Student: The target is a DUF4402 domain-containing protein from Cetobacterium.

Target sequence: MKKLLILLSLTTAMTAFGAPQGNSEESATMNINATVIKPLTITAKDMKFGTVIQGTSATATGQYTIDGEPGEKFEVTLSDLQSLKRTGSDDILDISFENFVIPHNLDGSGKASFNMVGTISPTNETLTGEYTGSITARVQYQ

Starting minibinder: SLEARRSYRNGVLSMMKILLRIMKKAGSEYYDELLALHNELDAMGDKATYDDSYQFNQRYGALLKAFKAEEAAKQ

In silico complex, binder last:
């Protein structure tokens, strides 16, 4: 094929333009390194209060579970915490959250988790209906 | 990262704001203390470290516990 002959011609022309200095030689080594790790993922178990009667209180627990490279450090970013909103209106139902601790390291199995605990206390004046809210958590390796 | 530190601080502030509204409706004696705590953390802005917000979170937890005891005593 004509492509091989063209490559040989270029090689010959390069050698014809100059001989390198026979006693002088310089070199440098570039090291190339990479570390490949498992992707970081997060799942949530919903905080579900079920049916709560006006004038009573209820507590519920949600959970985030994180999976990734064993022993690696990560960060969690949470959305703003808000009270619950009644479906179809602007009415709110206040929810108090217990203090919680965010993990920063995956364990030896590549896992971490944390709970969030909320309490609602609808009054006899709280409008009946469905109340919802959400908390979004994002994770990234450090 | 700044984003992670900021989100944690905002989470703690949000919990405080919700509890302040609850305490105000209940007439809690702990309202002013929680408000001062909220305002202190809020004033720190982006200078608040993760550990700063964690310490305020613990103090919030103590005030929540005190409020629950106050409410229980009203039976």
């Amino acid at each position: 094929m004509k492509k091989l002959l063209i490559l040989l011609s270029l090689t010959t022309a390069m050698t014809a333009f100059g001989a390198p200095q026979g006693n002088s030689e310089e070199s440098a080594t570039m090291n190339i390194n990479a570390t490949v790790i498992k992707p970081l993922t997060i799942t949530a178990k919903d905080m579900k209060f079920g049916t709560v009667i006006q004038g009573t209180s209820a507590t519920a627990t949600g959970q985030y579970t994180i999976d990734g490279e064993p022993g690696e450090k990560f960060e969690v970013t949470l959305s703003d915490l808000q009270s619950l909103k009644r479906t179809g209106s602007d009415d709110i139902l206040d929810i108090s959250f217990e203090n919680f601790v965010i993990p920063h390291n995956l364990d030896g199995s590549g896992k971490a988790s944390f709970n969030m605990v909320g309490t609602i206390s609808p009054t006899n004046e709280t409008l009946t209906g469905e109340y919802t809210g959400s908390i979004t958590a994002r994770v990234q390796y450090q | 990262s700044l984003e992670a530190r900021r989100s944690y601080r905002n989470g703690v502030l949000s919990m405080m704001k919700i509890l302040l509204r609850i305490m105000k409706k209940a007439g809690s004696e702990y309202y002013d203390e929680l408000l001062a705590l909220h305002n202190e953390l809020d004033a720190m802005g982006d200078k608040a470290t993760y550990d700063d917000s964690y310490q305020f979170n613990q103090r919030y937890g103590a005030l929540l516990k005190a409020f629950k005891a106050e409410e229980a005593a009203k039976q």

Tutor: All the structures and outcomes here are computed predictions, plausible but untested by experiment.

Student: What happens in the first step, when binder Ile18 changes to Asn?

Tutor: It scores far below the start, which remains the baseline. Ile18, in helix 1, rests against target Gln82 and Asp94, whereas the Asn design has no reliably predicted binding position. A polar amide probably cannot replace that hydrocarbon packing.

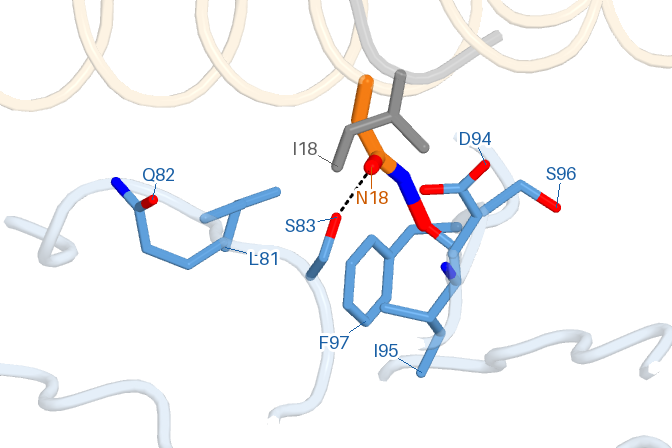
Binder Ile18 to Asn near target Gln82 and Asp94, with the old side chain gray, the new one orange and target residues blue. These views use one predicted model apiece and draw its polar contacts as dashes; a bond that most other predictions lack is treated as absent in the text.

Student: What about Tyr50 to Arg, in the binder's helix 3?

Tutor: That makes a much poorer predicted binder. Tyr50 lies against target His104, and with Arg the docking becomes uncertain. The histidine may suit an aromatic neighbour better than a flexible, charged one.

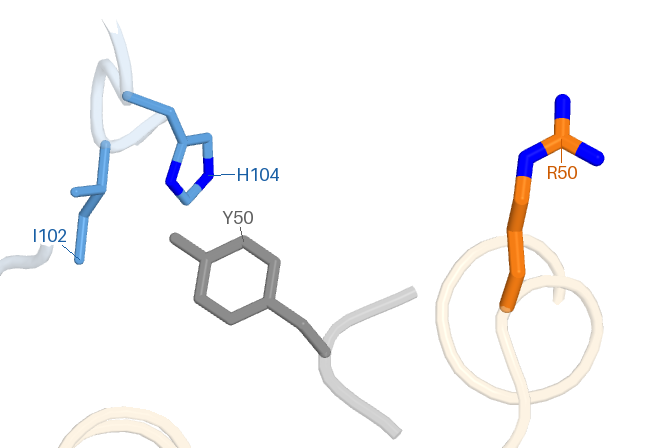
Binder Tyr50 to Arg, overlaid on the earlier pose, with target Ile102 and His104.

Student: And Gly61 to His, in the same helix?

Tutor: It scores far below the baseline. Gly61 only grazes target Asn99, and His leaves no dependable model of the complex. There may be little room for a side chain here.

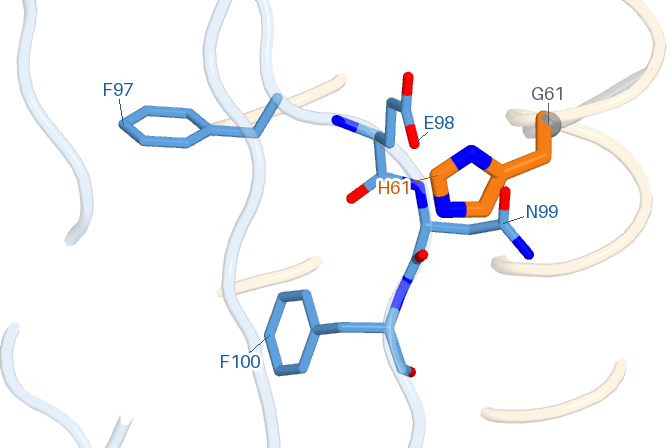
Binder Gly61 to His, overlaid on the earlier pose, with target Phe97 through Phe100.

Student: How does binder Asn57 to Gln fare?

Tutor: The result is a far poorer predicted binder. Asn57 sits against target Asn99 and hydrogen-bonds to the target backbone at Phe100; with Gln, the binder's placement is unclear. Gln keeps the amide, but its extra methylene probably pushes that group out of position.

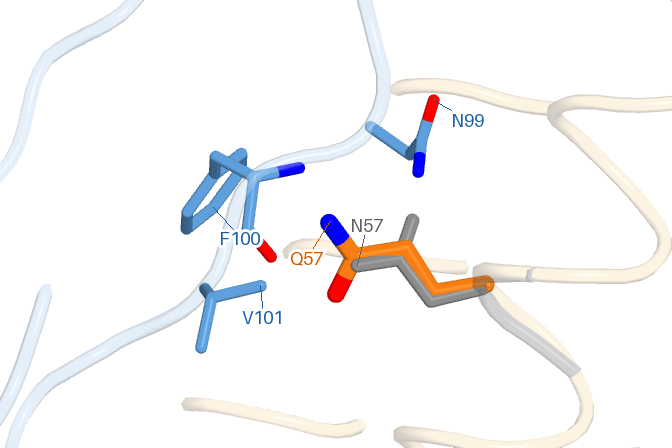
Binder Asn57 to Gln, overlaid on the earlier pose, with target Asn99, Phe100 and Val101.

Student: What does Glu29 to Lys do, in a binder loop?

Tutor: It scores above the baseline and is carried forward. Neither residue keeps a lasting contact with the target, so the contacts don't explain why reversing this charge helps.

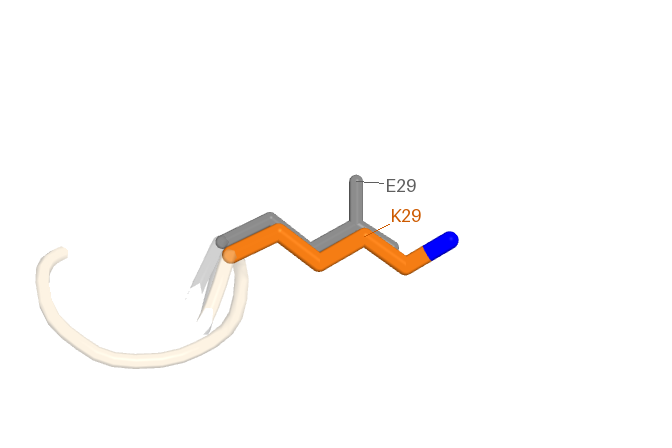
Binder Glu29 to Lys, with no target residue near enough to draw.

Student: With Lys29 in place, what about binder Ile22 to Leu?

Tutor: This is a poorer predicted binder, so Ile stays. From helix 1, Ile22 touches target Asp94 and Ser96, while Leu reaches only Asp94. Binder Tyr60 also loses contact with target Asn99. The two side chains are the same size, so the branching likely matters.

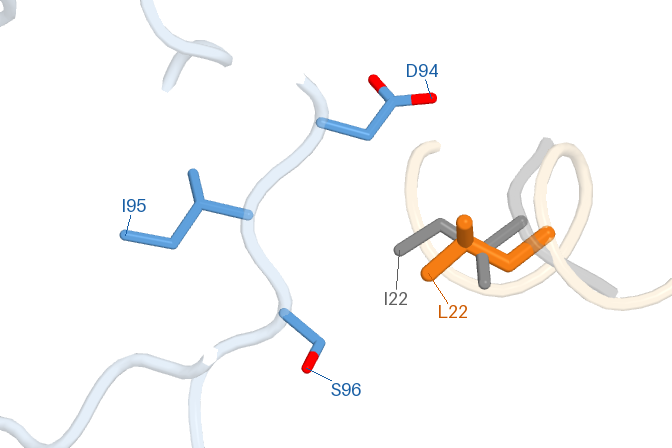
Binder Ile22 to Leu beside target Asp94, Ile95 and Ser96.

Student: And Leu64 to Asn, in the binder's helix 3?

Tutor: That step gives a better predicted binder and becomes the baseline. Leu64 leans on target Glu98, whereas Asn only brushes Ser96, Phe97 and Glu98. Hydrogen bonds appear elsewhere, from binder Ser14 to target Asp80 and from binder Lys68 to target Thr119. A small polar group may be more comfortable beside the charged glutamate.

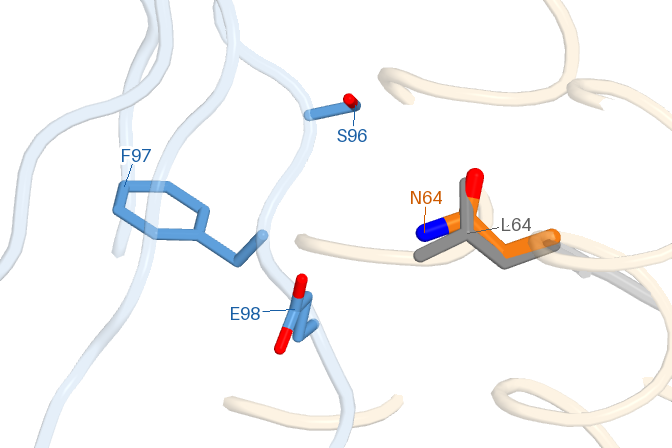
Binder Leu64 to Asn beside target Ser96, Phe97 and Glu98.

Student: What comes of Asn39 to Asp, in the binder's helix 2?

Tutor: It scores far below the baseline and is dropped. Neither residue is in steady touch with the target. The bond from binder Ser14 to target Asp80 disappears, but the contacts offer no direct explanation.

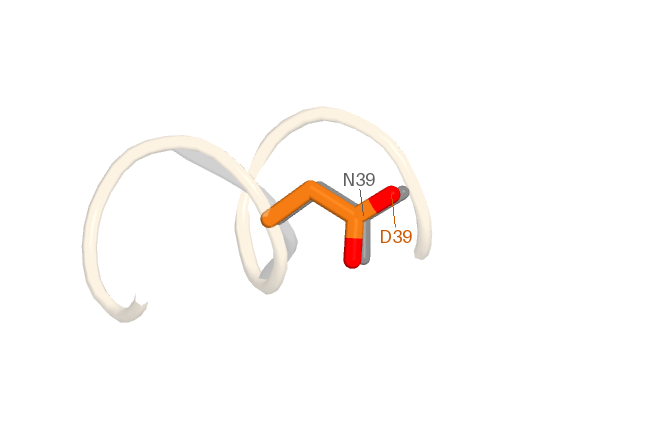
Binder Asn39 to Asp, with no target residue near enough to draw.

Student: How about binder Met15 to Leu?

Tutor: Leu makes a much poorer predicted binder. At this helix 1 position, both residues meet the target's hydrophobic Leu81, Phe97 and Phe100. However, binder Glu3 loses contact with target Thr77, and binder Ser14 loses its bond to target Asp80. Flexible Met may fit this patch in a way that branched Leu cannot without shifting the helix.

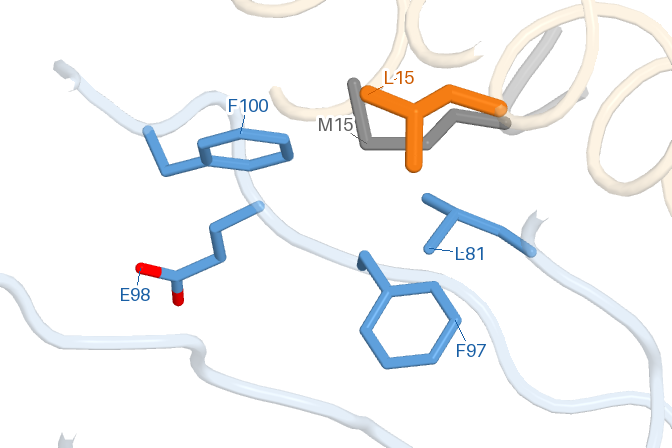
Binder Met15 to Leu with target Leu81, Phe97 and Phe100.

Student: What if binder Lys68 changes to Ala?

Tutor: It scores about level with the baseline, which keeps Lys. Ala gives up a salt bridge to target Glu98 and the hydrogen bond to target Thr119, and binder Ser14 again loses target Asp80. These polar links appear dispensable, perhaps because water competes for them.

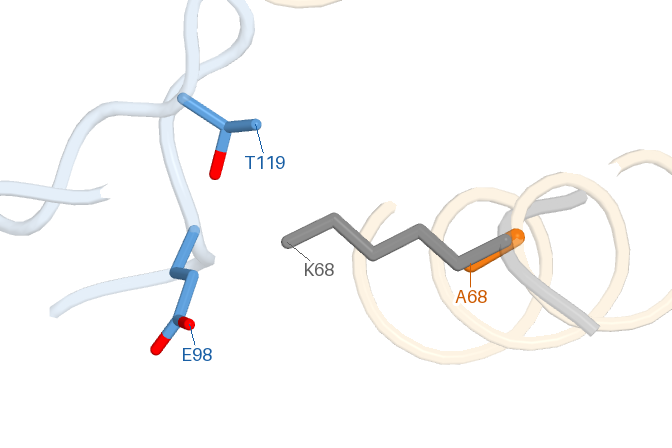
Binder Lys68 to Ala with target Glu98 and Thr119.

Student: And Tyr60 to Phe, in the binder's helix 3?

Tutor: That scores far below the baseline. Tyr60 lies against target Phe97 and Asn99 and hydrogen-bonds to the backbone of Phe97, while the Phe design has no convincing docked arrangement. Only the hydroxyl is removed, which suggests its bond is an anchor.

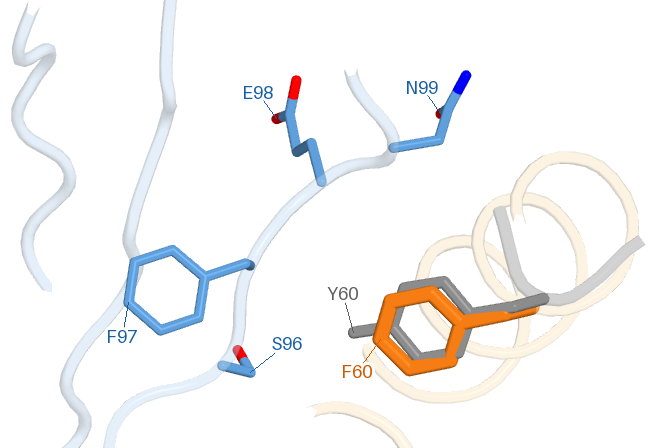
Binder Tyr60 to Phe beside target Ser96 through Asn99.

Student: What about Arg21 to His, in the binder's helix 1?

Tutor: It is a far poorer predicted binder. Arg21 rests on target Asp94 and forms a salt bridge with it; with His, the complex cannot be placed with confidence. Shorter and mostly neutral, His probably lacks both the reach and the charge.

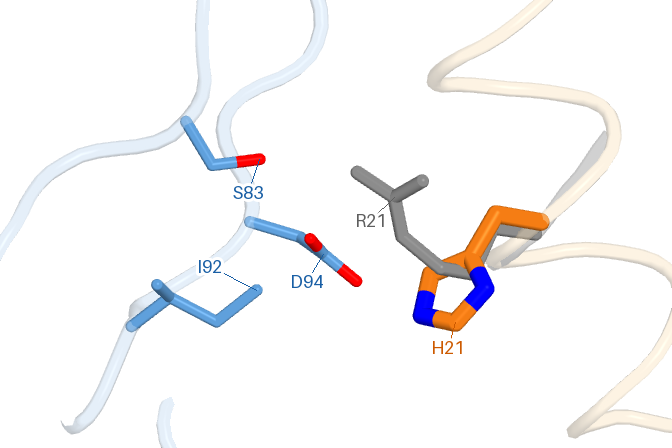
Binder Arg21 to His with target Ser83, Ile92 and Asp94.

Student: How does binder Ser7 to Val turn out?

Tutor: The design scores far below the baseline. Ser7, early in helix 1, touches target Thr77 and Leu78 and hydrogen-bonds to the latter's backbone. Val leaves the docking unresolved, plausibly because it removes the hydroxyl and adds bulk beside the target strand.

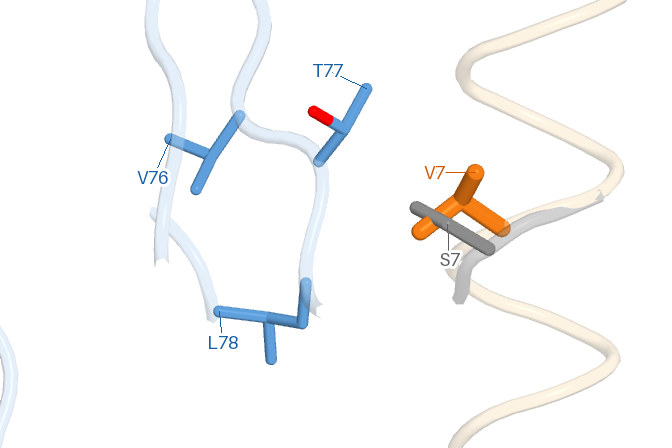
Binder Ser7 to Val beside target Val76, Thr77 and Leu78.

Student: And Gly11 to Val, one turn along that helix?

Tutor: This is a far better predicted binder, and it becomes the baseline. Gly11 hardly reaches target Leu81, whereas Val nestles against Leu78, Leu81 and Phe100. Binder Lys68 gains packing with target Thr119, although binder Ser14 loses its bond to target Asp80. Val probably fills a hydrophobic gap, and replacing Gly may also steady the helix.

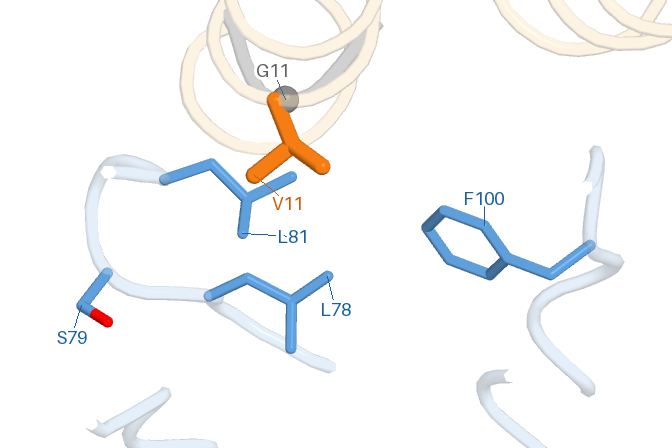
Binder Gly11 to Val with target Leu78, Leu81 and Phe100.

Student: What happens when that Val11 changes to Ala?

Tutor: The two score about the same, and Val stays. Ala touches only target Leu81, and binder Lys68 loses its packing with target Thr119. A methyl group seems enough for most of the advantage over Gly, perhaps helped by Ala's preference for helices.

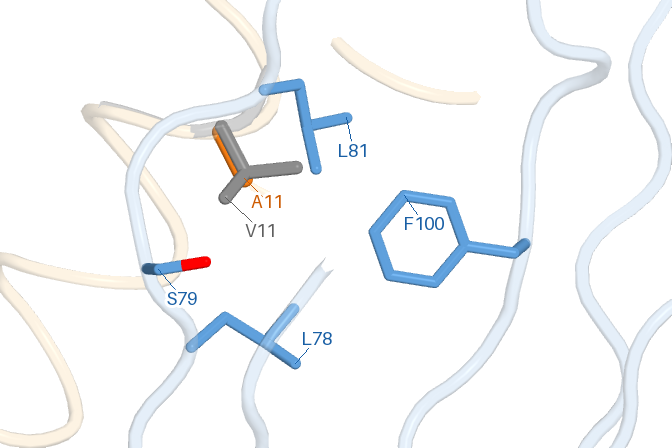
Binder Val11 to Ala with target Leu78, Leu81 and Phe100.

Student: What does binder Gly61 to Ser do?

Tutor: It scores below the baseline. Ser presses on target Asn99, which Gly only skims, but binder Gln58 loses its hydrogen bond to Asn99, and binder Lys68 loses its bond and packing with target Thr119. Even a small side chain may nudge helix 3 out of place.

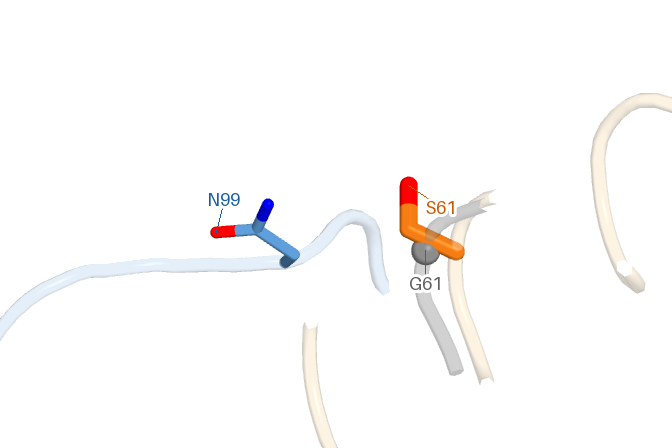
Binder Gly61 to Ser beside target Asn99.

Student: And binder Gly61 to Ala?

Tutor: Ala gives a much poorer predicted binder, so Gly stays. It too meets target Asn99 more fully than Gly, while binder Lys68 loses its bond and packing with target Thr119. Crowding would fit His, Ser and Ala alike, though size alone doesn't explain why Ser suffers least.

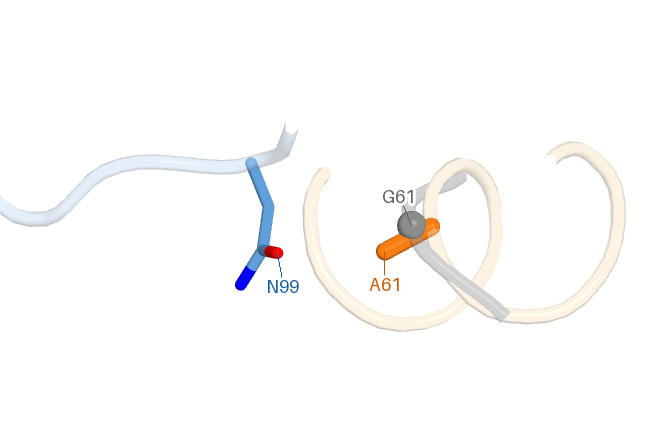
Binder Gly61 to Ala beside target Asn99.

Student: Which design is best overall?

Tutor: The one combining Glu29 to Lys, Leu64 to Asn and Gly11 to Val. It scores far above the start, and its interface is predicted with confidence.

Final sequence: SLEARRSYRNVVLSMMKILLRIMKKAGSKYYDELLALHNELDAMGDKATYDDSYQFNQRYGALNKAFKAEEAAKQ

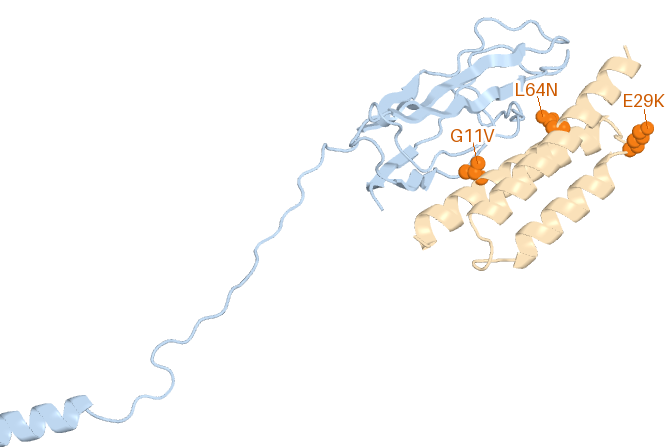
The final complex, with the target pale blue, the binder pale orange and the changed binder side chains Val11, Lys29 and Asn64 as orange spheres.

Student: So what does this target want from a binder?

Tutor: The predictions favor nonpolar side chains from helix 1 over the target's Leu78, Leu81, Phe97 and Phe100: Val or Ala at binder position 11, and flexible Met at 15. Near target Asp94, they favor Ile at binder positions 18 and 22 and a long, positive Arg at 21.

They also favor precise hydrogen bonds to the target backbone, from binder Ser7, Asn57 and Tyr60 to Leu78, Phe100 and Phe97 respectively. In helix 3, the preferences are aromatic Tyr50 against target His104, Gly at 61, and Asn over Leu at 64, while Lys68 appears optional.

The changes to avoid, by these predictions, are those that disturb the backbone bonds, add a side chain at binder position 61, or treat Leu as interchangeable with Met15 or Ile22. Away from the interface, the binder does better with Lys29 and much worse with Asp39, which hints that extra negative charge is unwelcome against this acidic target.